# Shaping a minibinder for 6-carboxy-5,6,7,8-tetrahydropterin synthase

The starting design is a 68-residue minibinder that sets a strand, a loop and a helix against bacterial 6-carboxy-5,6,7,8-tetrahydropterin synthase. All structures and binding outcomes here are computed predictions, not measurements.

Target sequence: MHTVHLSKSYGFEAAHCLPKAPDGHKCRNLHGHSFKFDVEVRGQVPDETAWFMDYKDISKVVKPLVEELDHTYLNDIPGLEDGTSEVLARWLWKRLENNIQGLHRVTVYETDTSRCDYFGEED

Starting binder: GKIEVYMYVIRKNGKIYILLIYIDENGNEQVVEFESREKNTKGLVKLIKRLIKRFGKELVKKEEIDLQ

The predicted pose of the binder on its target:
């Protein structure tokens, strides 16, 4: 028996703004792009079956959320009024945590080189 | 009057950029950018048209530009 992390990537198109960004900040104004996010699960692989989870089972839970987000104005979606990648990562986690076994991390990519990782930790 | 918005759909380097250009109430030129990796623009243009109306503006021109 050994431990693995499985991850699946999803994308959608959306518009948003960051209302709490400093005055004069570009992102305070309406803009949009292709968003990417990863859903990562952690679990043990039994020697008997040699696999942990079907990627299709991740997608069954995630695809309805992609449909809810895709081609929308994110700030109109309850819980996404602030529009940030940090808030989106947490919003996704809350919608997934009781429906995906072993949910470990949600990652939202703001750019090709920038990402926000959320592990479900609250204060 | 509503503020008139010009839309430019630009294809460059495998990406799509949609620029909205308008003169605001203070006389200043504003540029709003949408960047997408989608192959076609129909859905994104539809979203943006709804947002133009939502924010009280009027789309008066749409132009497509292929820069490759």

The binder's third strand pairs, backbone to backbone, with target Gly32 and Ser34, while its Val32 and Phe34 rest against target Leu30. In the following loop, binder Arg37 forms a salt bridge with target Asp112, and binder Glu38 lies near another acid, target Glu13. The binder's helix covers target Leu30, His71, Thr72 and Tyr73, and its Arg54 pairs with target Asp76.

Each round makes replacements in the incumbent, the best design so far.

## Round 1: I21V/S36T/E38R

Problem: Would I21V/S36T/E38R strengthen the binder's predicted grip?

Solution: No, the predicted grip weakens greatly. Binder Ile21 had no steady contact, but Ser36 and Glu38 hydrogen-bonded to target Glu13 and His71, respectively. The variant cannot be placed reliably, and no single replacement can be blamed.

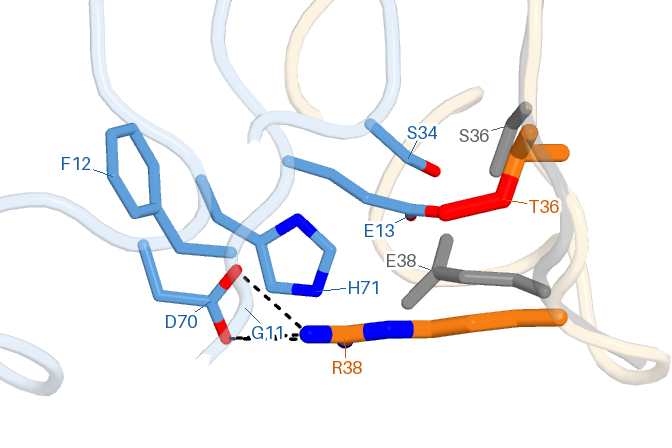
E38R and S36T near target Glu13, Ser34, Asp70 and His71, with old side chains gray, new ones orange and target residues blue. Dashes in these pictures mark polar contacts in a single prediction; some don't hold up in repeat predictions, and the text doesn't count them.

## Round 2: F34L/R37N/R54T

Problem: Is F34L/R37N/R54T likely to make the binder stickier?

Solution: No, it is predicted to be far less sticky. The binder gives up an aromatic ring and the arginines that paired with target Asp112 and Asp76. Any of these losses could matter, and no dependable pose emerges.

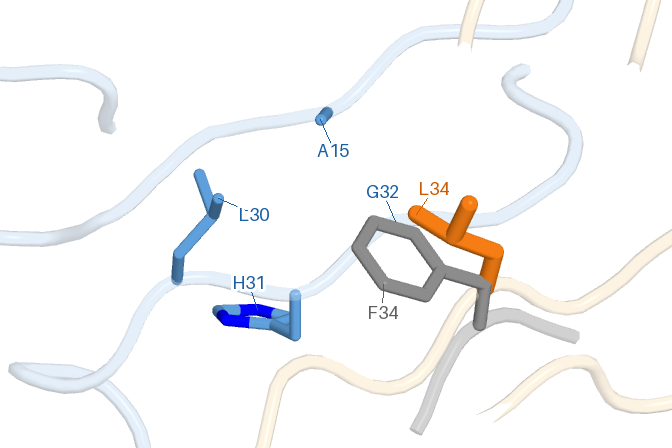
F34L beside target Ala15, Leu30, His31 and Gly32.

## Round 3: F34M/G43K/L44M

Problem: Is F34M/G43K/L44M expected to keep, gain or lose binding?

Solution: It is expected to gain, and becomes the incumbent. Where glycine only grazed target His71, binder Lys43 makes a backbone hydrogen bond to it and leans on target Glu13. Binder Met34 retains only target Gly32 of the ring's partners, and Met44 makes light contact. Better helix contact may explain the gain, though no replacement is isolated.

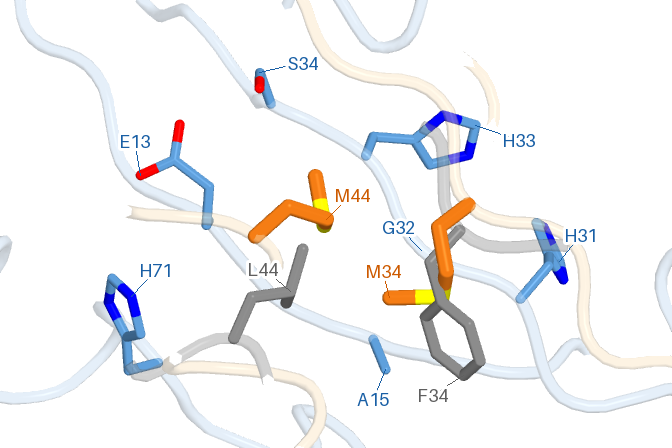
F34M and L44M near target Glu13, Gly32, His33 and His71.

## Round 4: V32Q

Problem: Would V32Q tighten the modelled grip?

Solution: No, the modelled grip is much weaker. Binder Val32 rested against target Leu30, and the glutamine variant finds no reliable placement. Valine's nonpolar, branched side chain probably suits both that neighbour and the strand better.

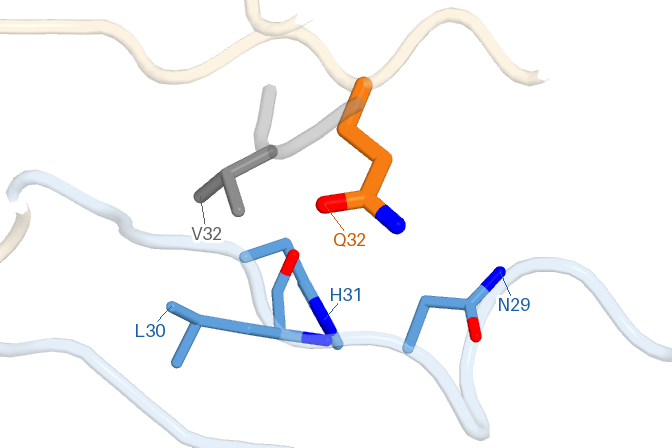
V32Q beside target Asn29, Leu30 and His31.

## Round 5: M34F/K43G/K46E

Problem: Should we expect a stickier binder from M34F/K43G/K46E?

Solution: No, a less sticky one is predicted. Binder Phe34 recovers its original packing, but Gly43 and Glu46 lose the lysines' hold on target Glu13 and His71. Restoring the ring apparently does not offset the helix changes.

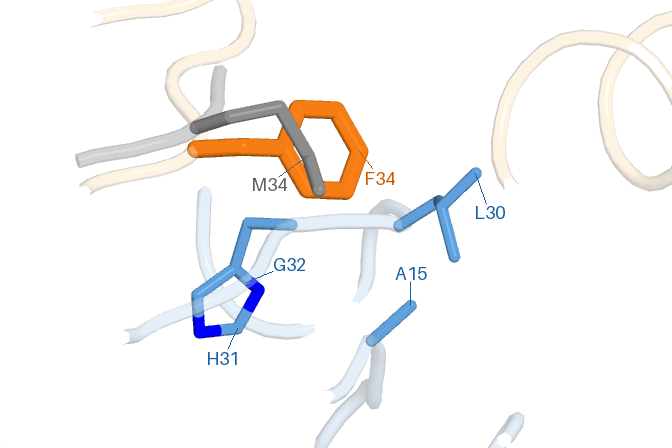
M34F against target Ala15, Leu30, His31 and Gly32.

## Round 6: V32E

Problem: Does V32E keep, gain or lose predicted binding?

Solution: Predicted binding falls sharply. A charged side chain replaces the valine beside target Leu30, and the pose becomes uncertain. As with glutamine, lost nonpolar packing is a plausible cause.

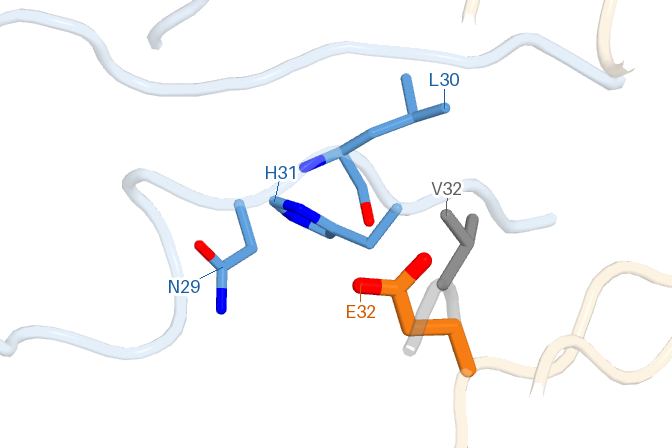
V32E near target Asn29, Leu30 and His31.

## Round 7: Y22F

Problem: Would Y22F strengthen the computed hold on the target?

Solution: No, the computed hold weakens. Neither ring on the binder's second strand steadily touches the target, yet the pose shifts and hydrogen bonds to target Gly32 and Ser34 disappear. Direct contacts do not explain why the hydroxyl matters.

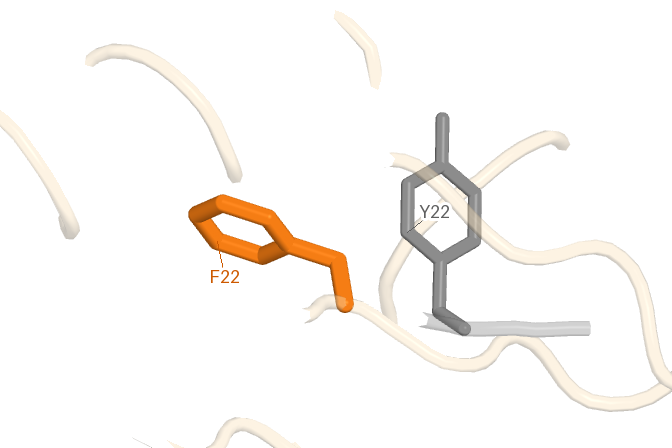
Y22F, with no target residue close enough to draw.

## Round 8: S36T

Problem: Is S36T likely to make the binder stickier?

Solution: No, it is modelled as less sticky. Binder Ser36 only brushed target Ser34, whereas threonine hydrogen-bonds to it and to target Glu13. However, binder Lys43 and Lys46 lose contact with target His71, so the loop's gain may come at the helix's expense.

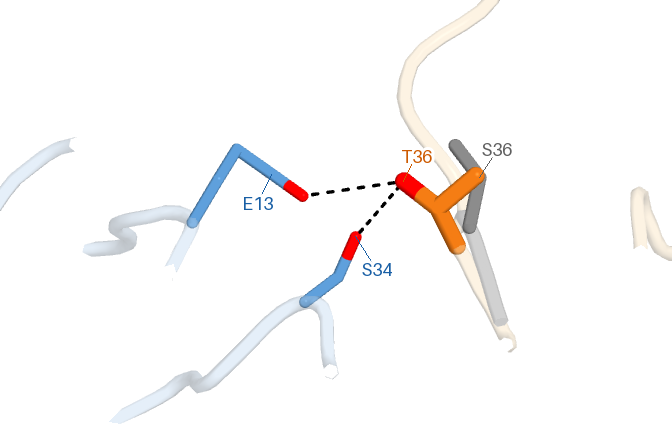
S36T beside target Glu13 and Ser34.

## Round 9: V32E/E38D/K46E

Problem: Is binding expected to hold, rise or fall with V32E/E38D/K46E?

Solution: It is expected to fall. Binder Asp38 adds hydrogen bonds to target Glu13 and His71 but keeps a negative charge near Glu13. Binder Glu32 only skims target Leu30, and Glu46 loses the lysine's contact. The shifted pose also breaks backbone pairing with target Gly32.

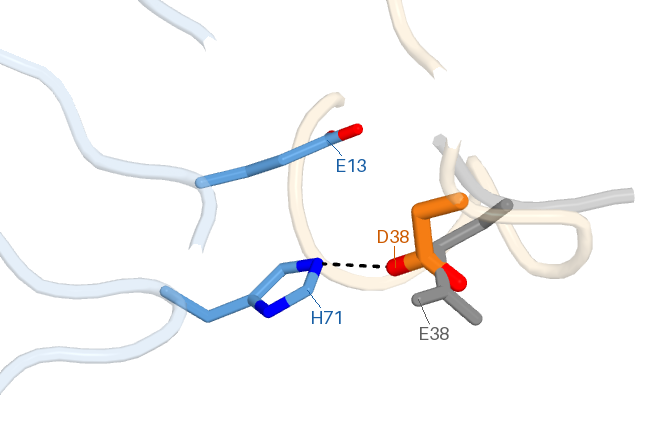
E38D near target Glu13 and His71, with the old binder laid onto the new pose.

## Round 10: E33R/E38K/R54P

Problem: Would E33R/E38K/R54P improve the predicted grip?

Solution: No, the predicted grip is far weaker. Binder Glu33 and Arg54 formed salt bridges with target Lys26 and Asp76, which their replacements cannot make, and proline tends to disrupt helices. Without a trustworthy pose, the effect of lysine near target Glu13 is unknown.

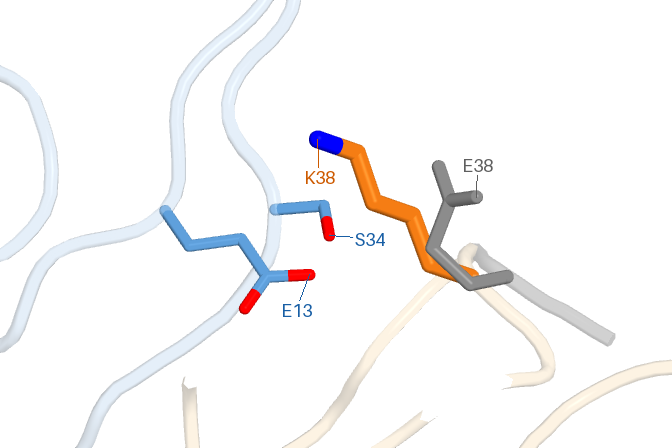
E38K near target Glu13 and Ser34.

## Round 11: E38R/L51A/R54K

Problem: Is a stickier binder likely with E38R/L51A/R54K?

Solution: No, a much less sticky one is predicted. Besides reversing the charge near target Glu13, the variant trims a leucine that touched target Ala15 and alters the partner of target Asp76. Its placement is uncertain, and these effects cannot be separated.

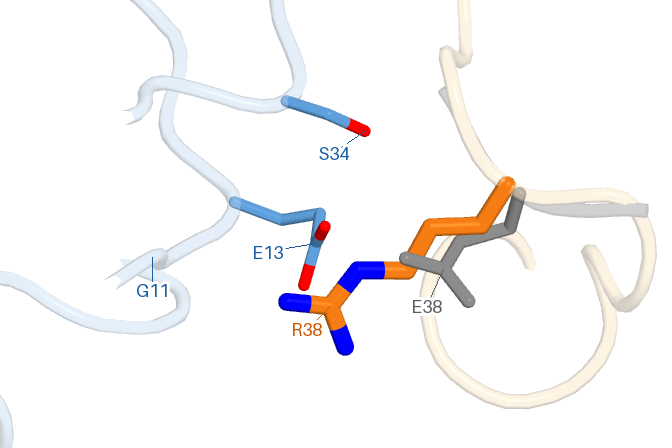
E38R near target Gly11, Glu13 and Ser34, with the variant laid onto the incumbent's pose.

## Round 12: R37Y

Problem: Is R37Y expected to keep, gain or lose binding?

Solution: A large loss is expected. Binder Arg37 hydrogen-bonded to target Ser34 and Thr111 and paired with target Asp112. Tyrosine lacks the positive charge and multiple donors, which may be why no convincing pose appears.

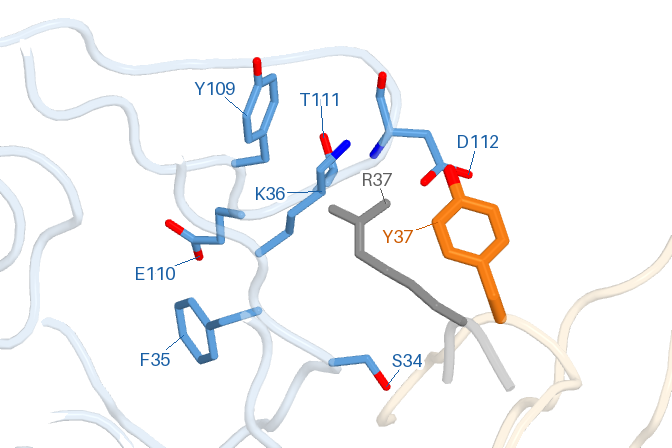
R37Y near target Ser34, Thr111 and Asp112, with the variant laid onto the incumbent's pose.

## Round 13: I48F

Problem: Would I48F strengthen the modelled grip?

Solution: Yes, modelled binding strengthens, and this becomes the incumbent. Binder Ile48 made no lasting contact, whereas phenylalanine reaches from the helix to target Leu30 and His31. The pose shifts, costing binder Glu33 its backbone bond to target Gly32, but the added packing seems to outweigh that.

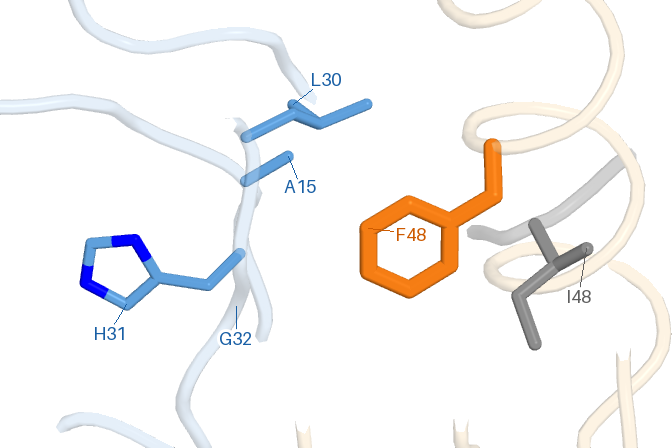
I48F against target Ala15, Leu30, His31 and Gly32.

## Round 14: R37Q

Problem: Is R37Q likely to make the binder stickier?

Solution: No, it is predicted to be far less sticky. Glutamine keeps the backbone hydrogen bond to target Glu13 but loses arginine's contacts with target Ser34 and Asp112. Polarity alone appears insufficient here.

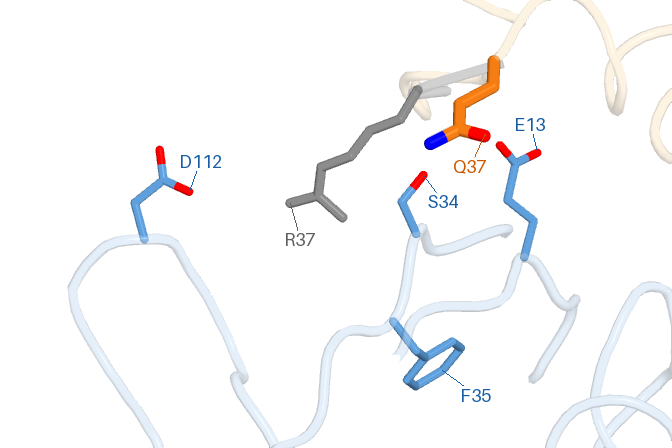
R37Q among target Glu13, Ser34, Phe35 and Asp112.

## Round 15: L47A

Problem: Does predicted binding hold, rise or fall with L47A?

Solution: Predicted binding falls steeply. Binder Leu47 lay against target His71 and Thr72. Alanine is probably too short to fill that space, although the variant gives no dependable pose to inspect.

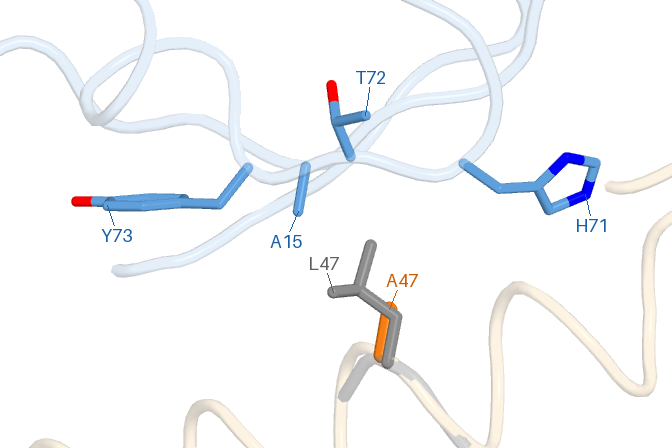
L47A near target Ala15, His71, Thr72 and Tyr73, with the variant laid onto the incumbent's pose.

## Round 16: N40D

Problem: Would N40D firm up the computed grip?

Solution: Yes, computed binding improves, and the replacement is carried forward. Binder Asn40 had no steady partner, while aspartate touches target Glu13 and hydrogen-bonds to target His71. Binder Phe48 also reaches target Ala15. These gains apparently outweigh placing an acid near target Glu13 and Asp70.

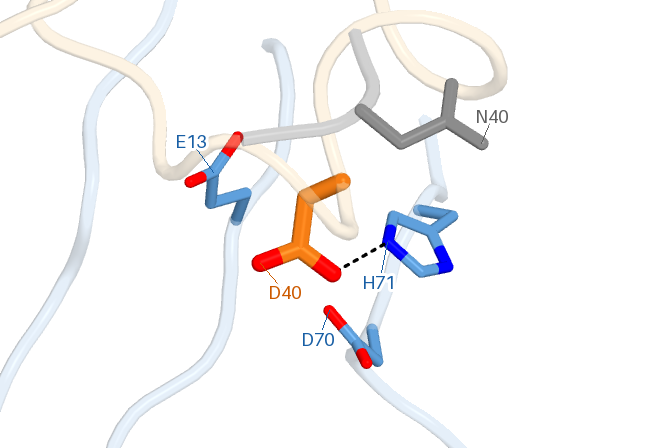
N40D near target Glu13, Asp70 and His71, with the old binder laid onto the new pose.

## Round 17: M34F/M44L/L51I

Problem: Should M34F/M44L/L51I be expected to add stickiness?

Solution: No, predicted stickiness drops greatly. Binder Phe34 trades target Glu13 for Ala14, binder Leu44 loses target Ala14 and His71, and binder Ile51 loses target Tyr73. All remain nonpolar, suggesting that shape matters, though individual effects are unresolved.

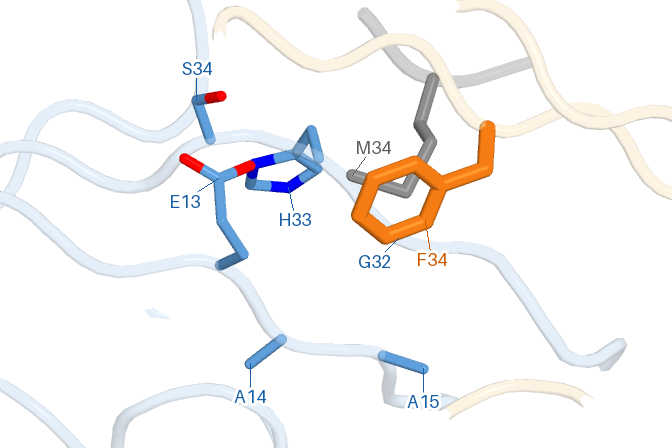
M34F near target Glu13, Ala14, Gly32 and His33.

## Round 18: F48V

Problem: Is F48V expected to keep, gain or lose binding?

Solution: It is expected to lose heavily. Valine makes none of the ring's contacts with target Ala15, Leu30 and His31. Binder Met34 picks up some of them, seemingly without compensating. Like isoleucine, valine appears to lack the reach.

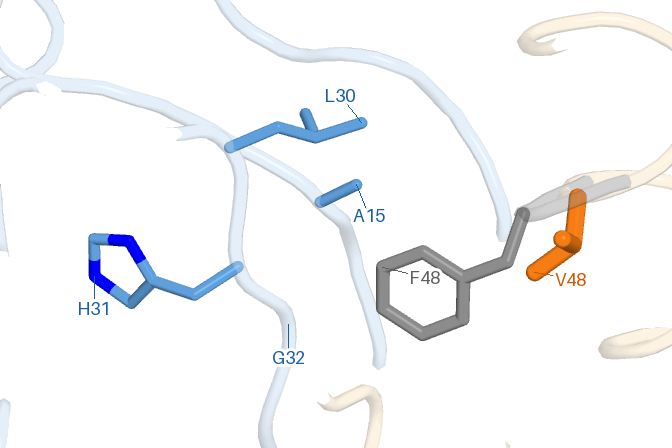
F48V beside target Ala15, Leu30, His31 and Gly32.

## Round 19: E38R

Problem: Would E38R alone strengthen the predicted grip?

Solution: Yes, predicted binding strengthens, giving a new incumbent. Binder Glu38 had no steady contact left, whereas arginine lies against target Glu13 and forms a salt bridge with target Asp70. Binder Asp40 also stops crowding those acids. The losses with E38R in rounds 1 and 11 may therefore reflect its companion replacements or the earlier incumbents.

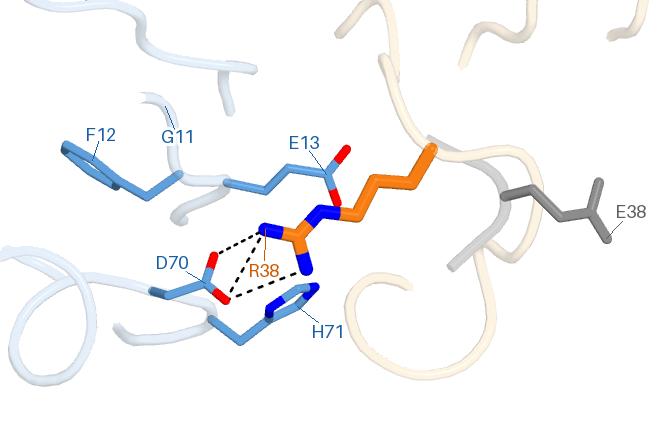
E38R near target Glu13, Asp70 and His71.

## The resulting design: F34M/E38R/N40D/G43K/L44M/I48F

The round 19 design is the best overall, with far better predicted binding than the start and a confidently modelled interface.

Final binder: GKIEVYMYVIRKNGKIYILLIYIDENGNEQVVEMESRRKDTKKMVKLFKRLIKRFGKELVKKEEIDLQ

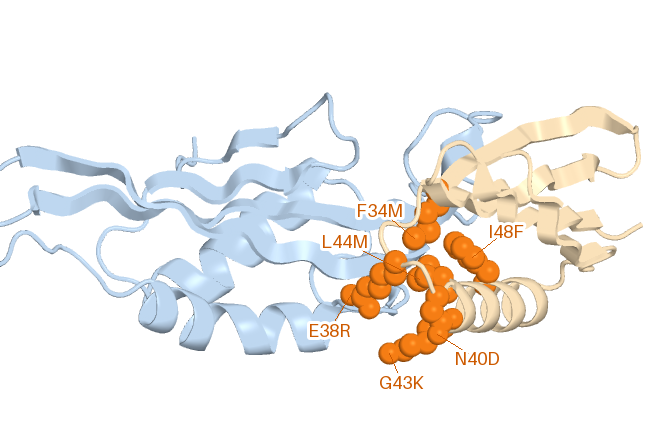
The whole final complex, with the target pale blue, the binder pale orange and side chains that differ from the start as orange spheres.

## What this target wants

The predictions favor large nonpolar side chains along the binder's helix. Binder Phe48 covers target Ala15 and Leu30 through Gly32, binder Leu47 meets target His71 and Thr72, and binder Leu51 and Phe55 meet target Tyr73. Binder Val32, Met34, Lys43 and Met44 extend the packing, though the last three are only tested in groups.

Around this patch, they favor arginines facing acids: binder Arg37, Arg38 and Arg54 pair with target Asp112, Asp70 and Asp76, respectively, and single replacements support the first two. Aspartate is also favored at binder position 40, at least before Arg38 arrives.

In the binder, the predictions argue against shrinking positions 47 or 48, neutralizing Arg37, putting glutamine or glutamate at 32, and assuming that changes as modest as Y22F or S36T are harmless.